Minibinder variants against a YD repeat-containing protein

The binder covered a patch of β-sheet and flanking loops near the N-terminus of the target sequence, which comes from a YD repeat-containing protein of Hoylesella shahii. The patch offered a strand edge for backbone pairing, with a row of tyrosines on one face and an arginine and a phenylalanine on the other. All structures and binding outcomes here were computed, not measured.

Target sequence: MQTNRGYRYTYDDLNRLVNAEYGEDNFSTGIGRYNEGLGYDGNSNVTSLQRKGVTQEGSYGLIDDLRLGYDGNQLSKVEENAPTVQYAGSLDVKHSTSDIHYNANGSLTMDGTRDITHIDYDLHNNPQRIQFANGNVTQHAYL

Starting minibinder, 63 residues: SMGTFEFFFLGSDDPVEIARVSRRLAEAALRNSESYESAERAVEELGREFAREGFEVARFLMS

A model of the two together, with the target as the first chain:
């Protein structure tokens, strides 16, 4: 007999996703194994994200517990509060805290989630040079 | 009031793909939620595309 898999999605009064409950066999078993939950601020920015998944063979639990910080409506901080997951094939955010910075024009200058340490811009506000944490640099030309 | 969309799939054991597909269907249902019939139509249309990828929608509920 083939096991079906499904999700039950719950939305709030502003039609924003707040919960995705996982279940198997019409929610008779496997309940909660791959749940996802989201929280929002008053501007509908996502401020929290929780994911459950495989933590070790035969075990399920929290694999992501993100808190997202904003400067205005621009994402400026990502905190990961879930334990490091050692099971192969699981996705996990590797940084415990990552900052994201912007210049006065609102353009990205640092993004710790992508290991970008600095972005220089030309006079037309196009990215000119991107520096990474490992020392690599990309150069960009625009006409 | 609009509260939940529920989907079940046959033939897949990949929970990452089930989450991706079911979210796409839920968003289509939500964008077309002026009636149950319009939400169901949107889910059926998008669901046929996913059925070609092997994601057979076994059940859709809106409540």

The binder's first strand paired with the target through backbone hydrogen bonds from G3, F5, F7 and F9 to target Y11, Y9, Y7 and R5, respectively. Its first helix lay over the tyrosines. Each design was made from, and compared with, the best so far, called the current lead.

1. The thing to know about E6M/P15F is that it weakened the predicted interaction relative to the starting design. Binder E6 had formed a salt bridge with target R8 and rested against F27, while binder P15 in the helix touched target Y34. The variant could not be placed reliably. Losing the charge pair was a plausible cause, but this design did not separate the mutations, and neither was kept.

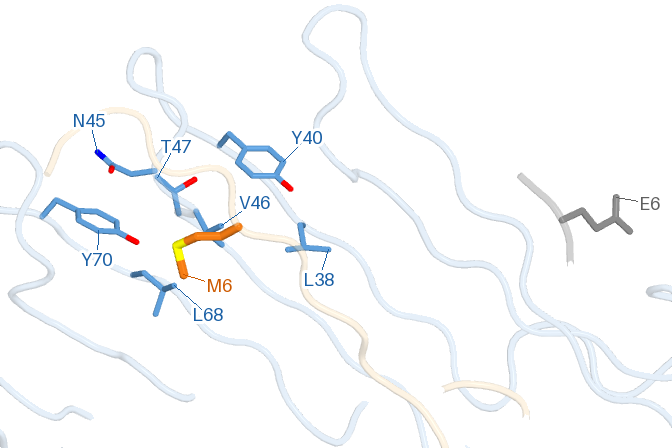
E6M laid onto the earlier pose, with the old side chain gray, the new one orange, and target residues including L38, Y40 and N45 blue. The close-ups each come from a single predicted structure, whose polar contacts are dashed; the description keeps to bonds found in a majority of the models.

2. After G3K, the predicted affinity was far higher, and this design became the current lead. Lysine kept the backbone pairing with target Y11 at the start of the binder strand. New hydrogen bonds appeared elsewhere, from binder M2 to target D13, T4 to target T10 and G11 to target N4, although some packing by binder T4 and F8 was lost. Replacing a flexible glycine may have steadied the strand, since the lysine side chain gained no contact of its own.

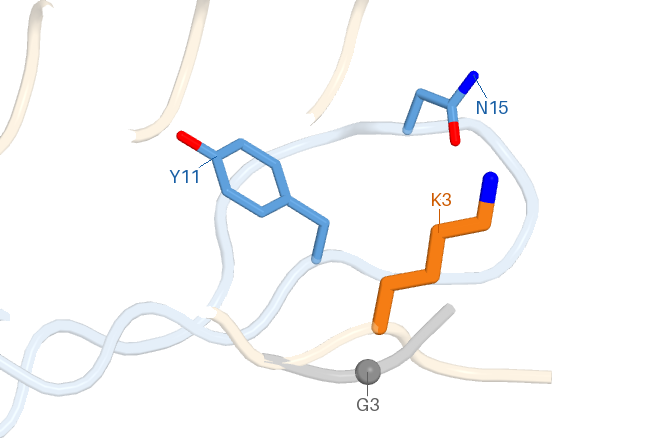
G3K with target Y11 and N15.

3. For the binder carrying R23K/L30T, the modelled association was strongly disfavored relative to the current lead. In the helix, K23 still contacted target Y9 and made a salt bridge with E36, but lost arginine's packing against L17. The shorter T30 reached target Y11 but no longer N15. Hydrogen bonds from binder T4, G11 and S12 also disappeared. Thinner helix packing may have been responsible, though neither mutation could be singled out.

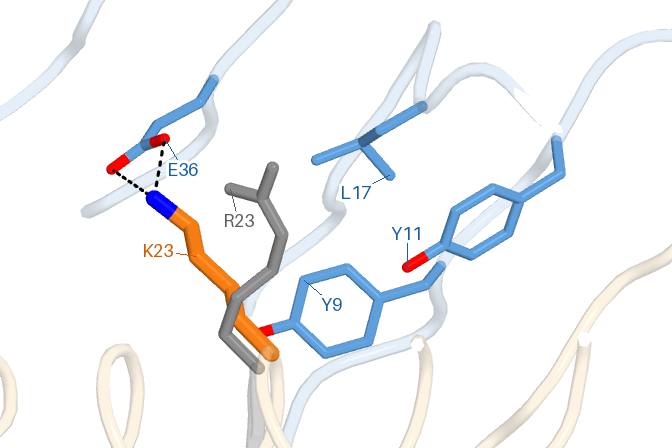
R23K with target Y9, Y11, L17 and E36.

4. A26L in the binder: likely a poorer binder than the current lead, by prediction. Alanine on the helix already fitted against target Y9 and Y11, and leucine touched the same rings. Along the strand, binder L8's predecessor F8 and its neighbor L10 gained packing, while T4 and G11 lost hydrogen bonds and E6 left target F27. The extra bulk probably shifted how the binder sat.

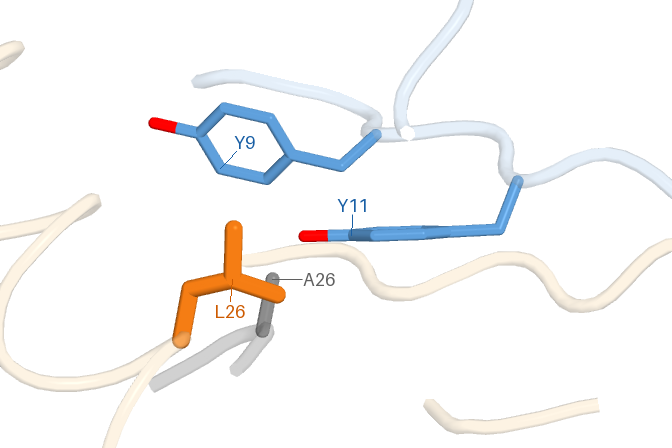
A26L with target Y9 and Y11.

5. The thing to know about F8L/F9L is that it strengthened the computed interaction, so both mutations joined G3K in the current lead. Binder L8 kept target R5, N26 and F27, gave up G6 and E24, and picked up N4. L9 preserved the backbone pairing with target R5. Binder L10 now reached target Q2 and N4, and R59 reached target N26, while binder T4, G11 and S12 lost contacts. Smaller side chains may have let this end of the strand settle better, but the credit belonged to the pair.

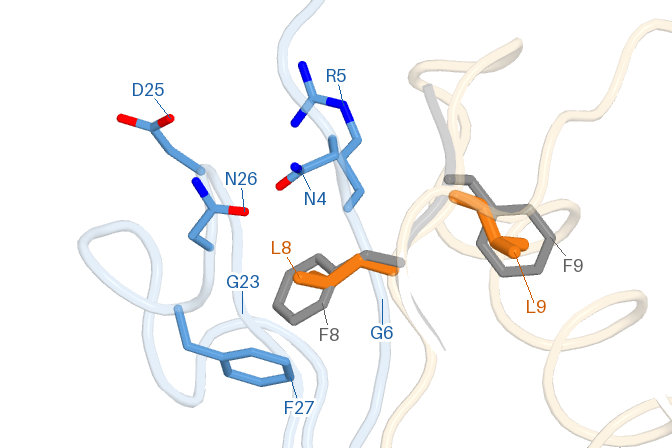
F8L/F9L with target N4, R5, G6, G23, D25, N26 and F27.

6. After M2R, the expected affinity was about the same, and M2 stayed. In the loop preceding the binder strand, methionine had leaned on target T10 and made a backbone hydrogen bond to D13. Arginine kept only the hydrogen bond and formed no salt bridge with the nearby aspartates. The methionine packing apparently mattered little.

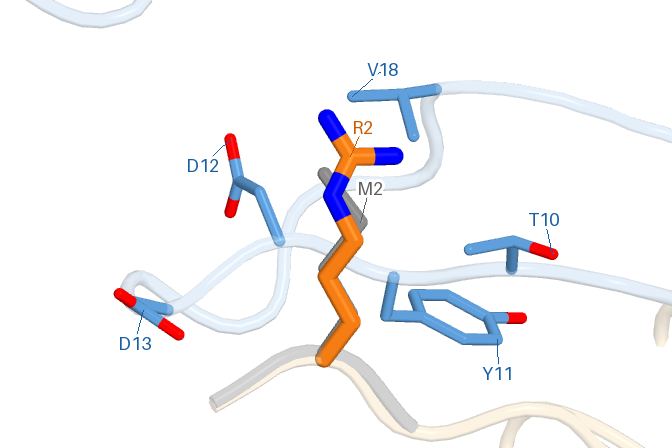
M2R with target T10, Y11, D12, D13 and V18.

7. For the binder carrying L9E, the predicted association was heavily disfavored relative to the current lead. L9 had paired with the backbone of target R5, and the variant yielded no trustworthy bound structure. Glutamate can make the same backbone bond, so that contact did not explain the result. The position may need a hydrophobic side chain, as phenylalanine and leucine both are, to support the strand.

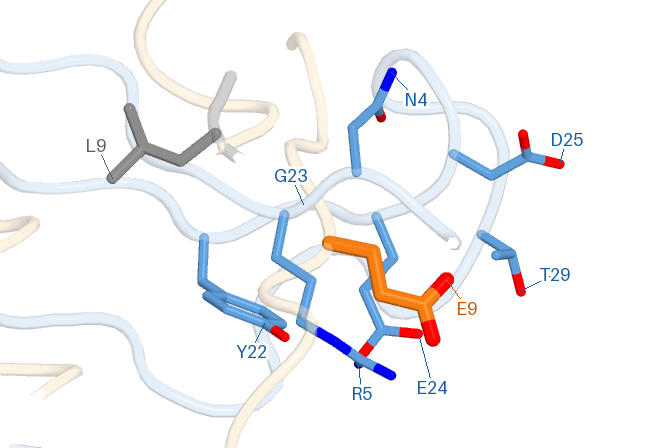
L9E laid onto the earlier pose, with target residues including N4, R5, E24 and D25.

8. R59H in the binder: predicted to be on par with the current lead, and not kept. From the binder's second strand, R59 had packed against target N26 and hydrogen-bonded to it. Histidine only grazed target F27, while binder M2 and T4 gained contacts with target D12 and R8, respectively. The N26 contact seemed dispensable or easily offset.

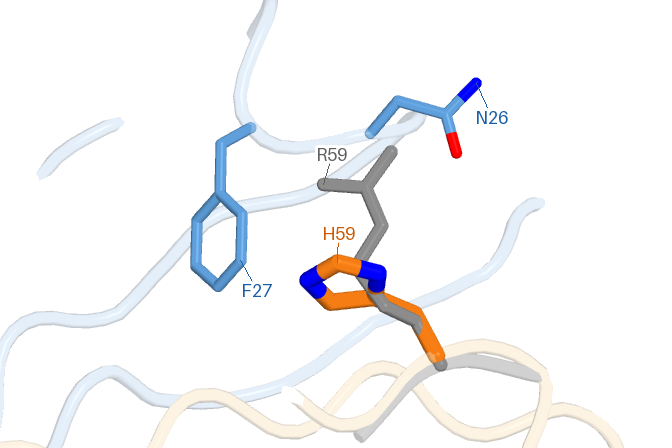
R59H with target N26 and F27.

9. The thing to know about L8Q is that it left the modelled interaction essentially alone. Glutamine retained leucine's contacts with target N4 and N26, lost those with R5 and F27, and hydrogen-bonded to the target backbone at G23, D25 and N26. Its amide appeared to repay the lost packing in this partly polar spot. The current lead kept L8.

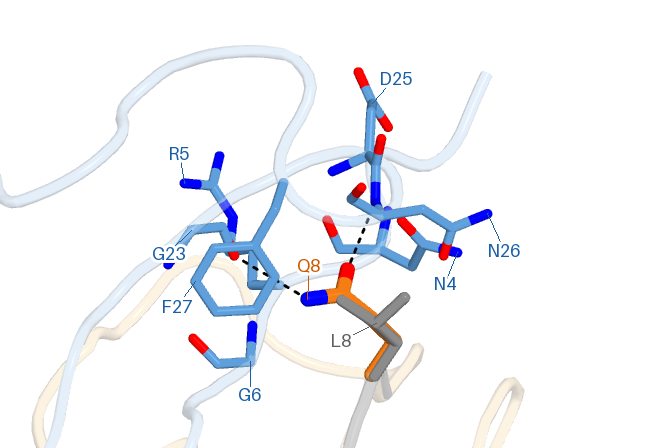
L8Q with target N4, R5, G6, G23, D25, N26 and F27.

10. After K3R, the computed affinity was roughly unchanged, so K3 remained. Both residues paired with target Y11 through the backbone, and the only addition was binder M2 touching target D12. That fitted a position where supporting the strand mattered more than the shape of the charged tip.

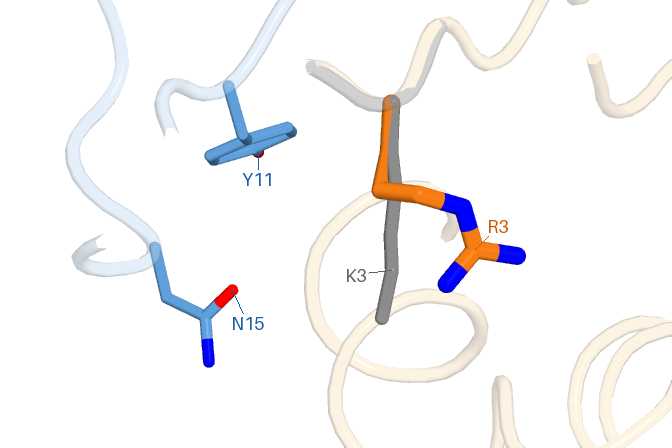
K3R with target Y11 and N15.

11. For the binder carrying E6M alone, the predicted association was strongly disfavored relative to the current lead. Glutamate had lain against target R8 and F27 and formed a salt bridge with R8. No dependable placement emerged for the variant. Methionine offers a similar reach without the negative charge, which pointed to the salt bridge as the important loss.

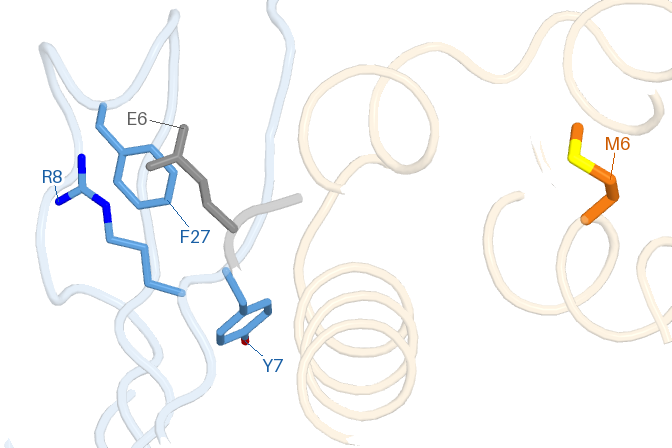
E6M laid onto the earlier pose, with target Y7, R8 and F27.

12. E6D in the binder: expected to bind about as well as the current lead, which kept E6. Although shorter, aspartate preserved the salt bridge with target R8 and the packing against R8 and F27. Only binder R59's packing against target N26 went. Set beside E6M, this suggested that charge mattered more than length here.

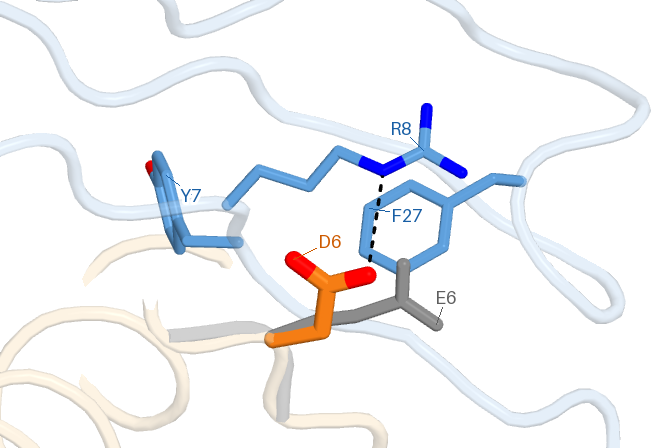
E6D with target Y7, R8 and F27.

13. The thing to know about K3R/T4E is that it made little difference to the predicted interaction, and it was not carried forward. R3 again paired with target Y11. Binder T4 had hydrogen-bonded to target T10, whereas E4 merely brushed Y9 and T10, and binder M2 lost its bond to target D13. Since K3R alone had been neutral, the threonine hydrogen bond looked optional.

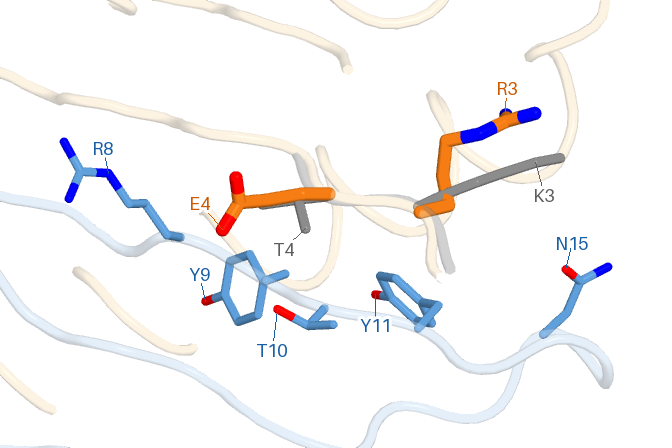
K3R/T4E with target R8, Y9, T10, Y11 and N15.

14. After L10P/R23G, the modelled affinity was far lower. Binder L10 had rested on target Q2 and N4, and R23 had covered target Y9 and L17 while making a backbone hydrogen bond to Y9. How the variant would sit remained uncertain. Proline tends to disrupt strands and glycine to loosen helices, so either or both could have disturbed the binding surface.

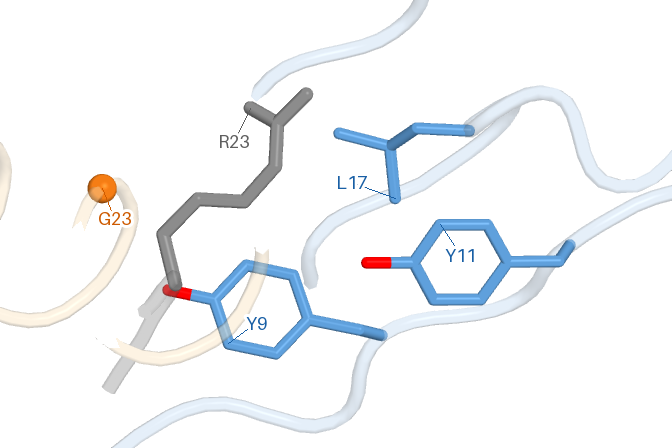
R23G laid onto the earlier pose, with target Y9, Y11 and L17.

15. For the binder carrying L10S/R23Y, the computed association was on par with the current lead, which stayed. S10 made only a glancing contact with target Q2. Y23 lost target L17 but kept the packing and backbone hydrogen bond with Y9. Binder L8 and R59 shed some packing and M2 gained some. Neither original side chain seemed essential, so the preceding result more likely reflected backbone disruption or the uncovering of target Y9.

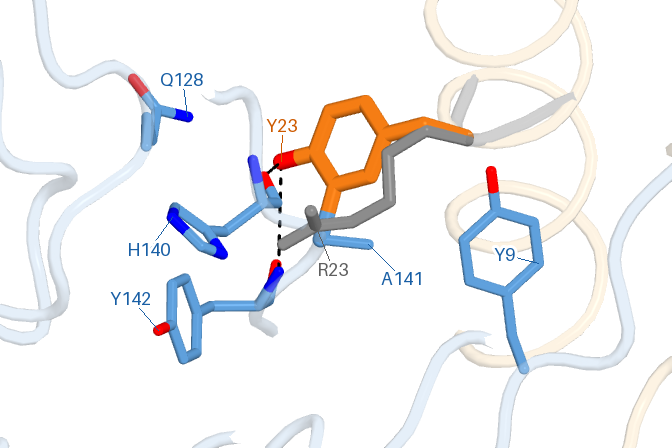
R23Y with the old binder laid onto the new pose, showing target Y9, Q128, H140, A141 and Y142.

16. S22Y/R59Q in the binder: predicted to be a much poorer binder than the current lead. The small S22 on the helix had sat against target Y9 and hydrogen-bonded to it, while R59 had engaged target N26. The variant had no convincing bound arrangement. Because position 59 had tolerated histidine, crowding by the new tyrosine was the likelier cause, although S22Y was never tried alone.

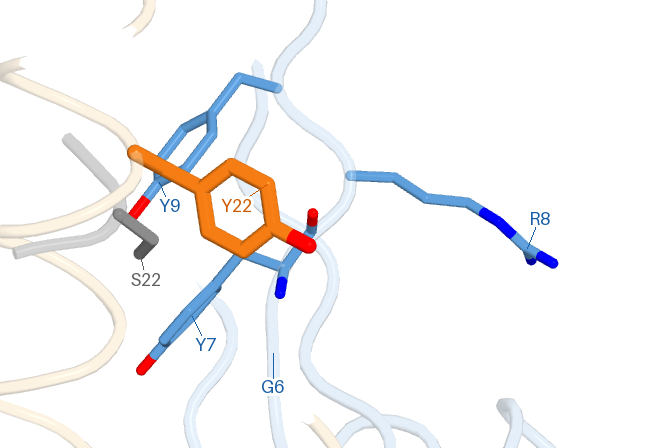
S22Y laid onto the earlier pose, with target G6, Y7, R8 and Y9.

17. The thing to know about A26S is that it left the predicted interaction much as it was, and A26 stayed. Serine kept the contact with target Y9 and exchanged packing against Y11 for a hydrogen bond. Together with A26L, this suggested that size mattered more than polarity where the helix met these rings.

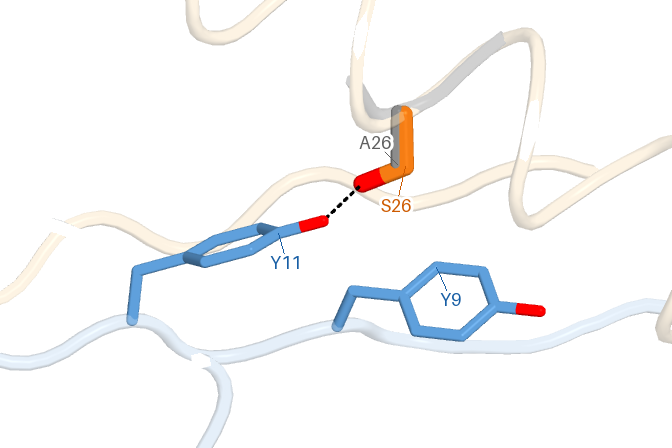
A26S with target Y9 and Y11.

The best design overall was design 5, carrying G3K/F8L/F9L. It was predicted to bind far better than the start, with a confidently modelled interface.

Final sequence: SMKTFEFLLLGSDDPVEIARVSRRLAEAALRNSESYESAERAVEELGREFAREGFEVARFLMS

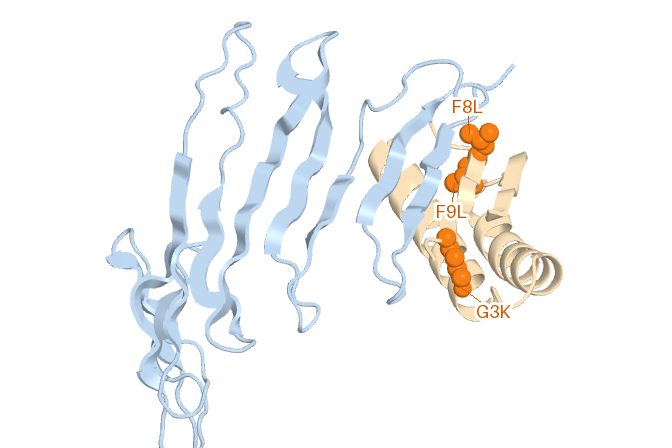
The whole final complex, with the target pale blue, the binder pale orange and the G3K/F8L/F9L side chains as orange spheres.

The predictions favored a binder strand whose backbone at positions 3, 5, 7 and 9 paired with target Y11, Y9, Y7 and R5. Along that strand, they preferred lysine or arginine to glycine at 3, an acidic residue at 6 facing target R8, and a hydrophobic residue at 9. Leucines at 8 and 9 together outranked phenylalanines, and glutamine served about equally at 8.

Over the target's tyrosines, they favored a close-fitting helix, with alanine or serine at 26, probably a small residue at 22, and a side chain such as arginine or tyrosine at 23 to cover target Y9. Binder F5, F7, I18 and A19 also lined this face but were never varied, and P15 and L30 changed only alongside other mutations. Positions 2, 4, 10 and 59 each tolerated a substitution.

The predictions argued most directly against removing the charge at 6, putting glutamate at 9 and adding bulk at 26. With less certainty, because the mutations came in pairs, they also argued against proline at 10, a large ring at 22, glycine at 23 and the R23K/L30T combination.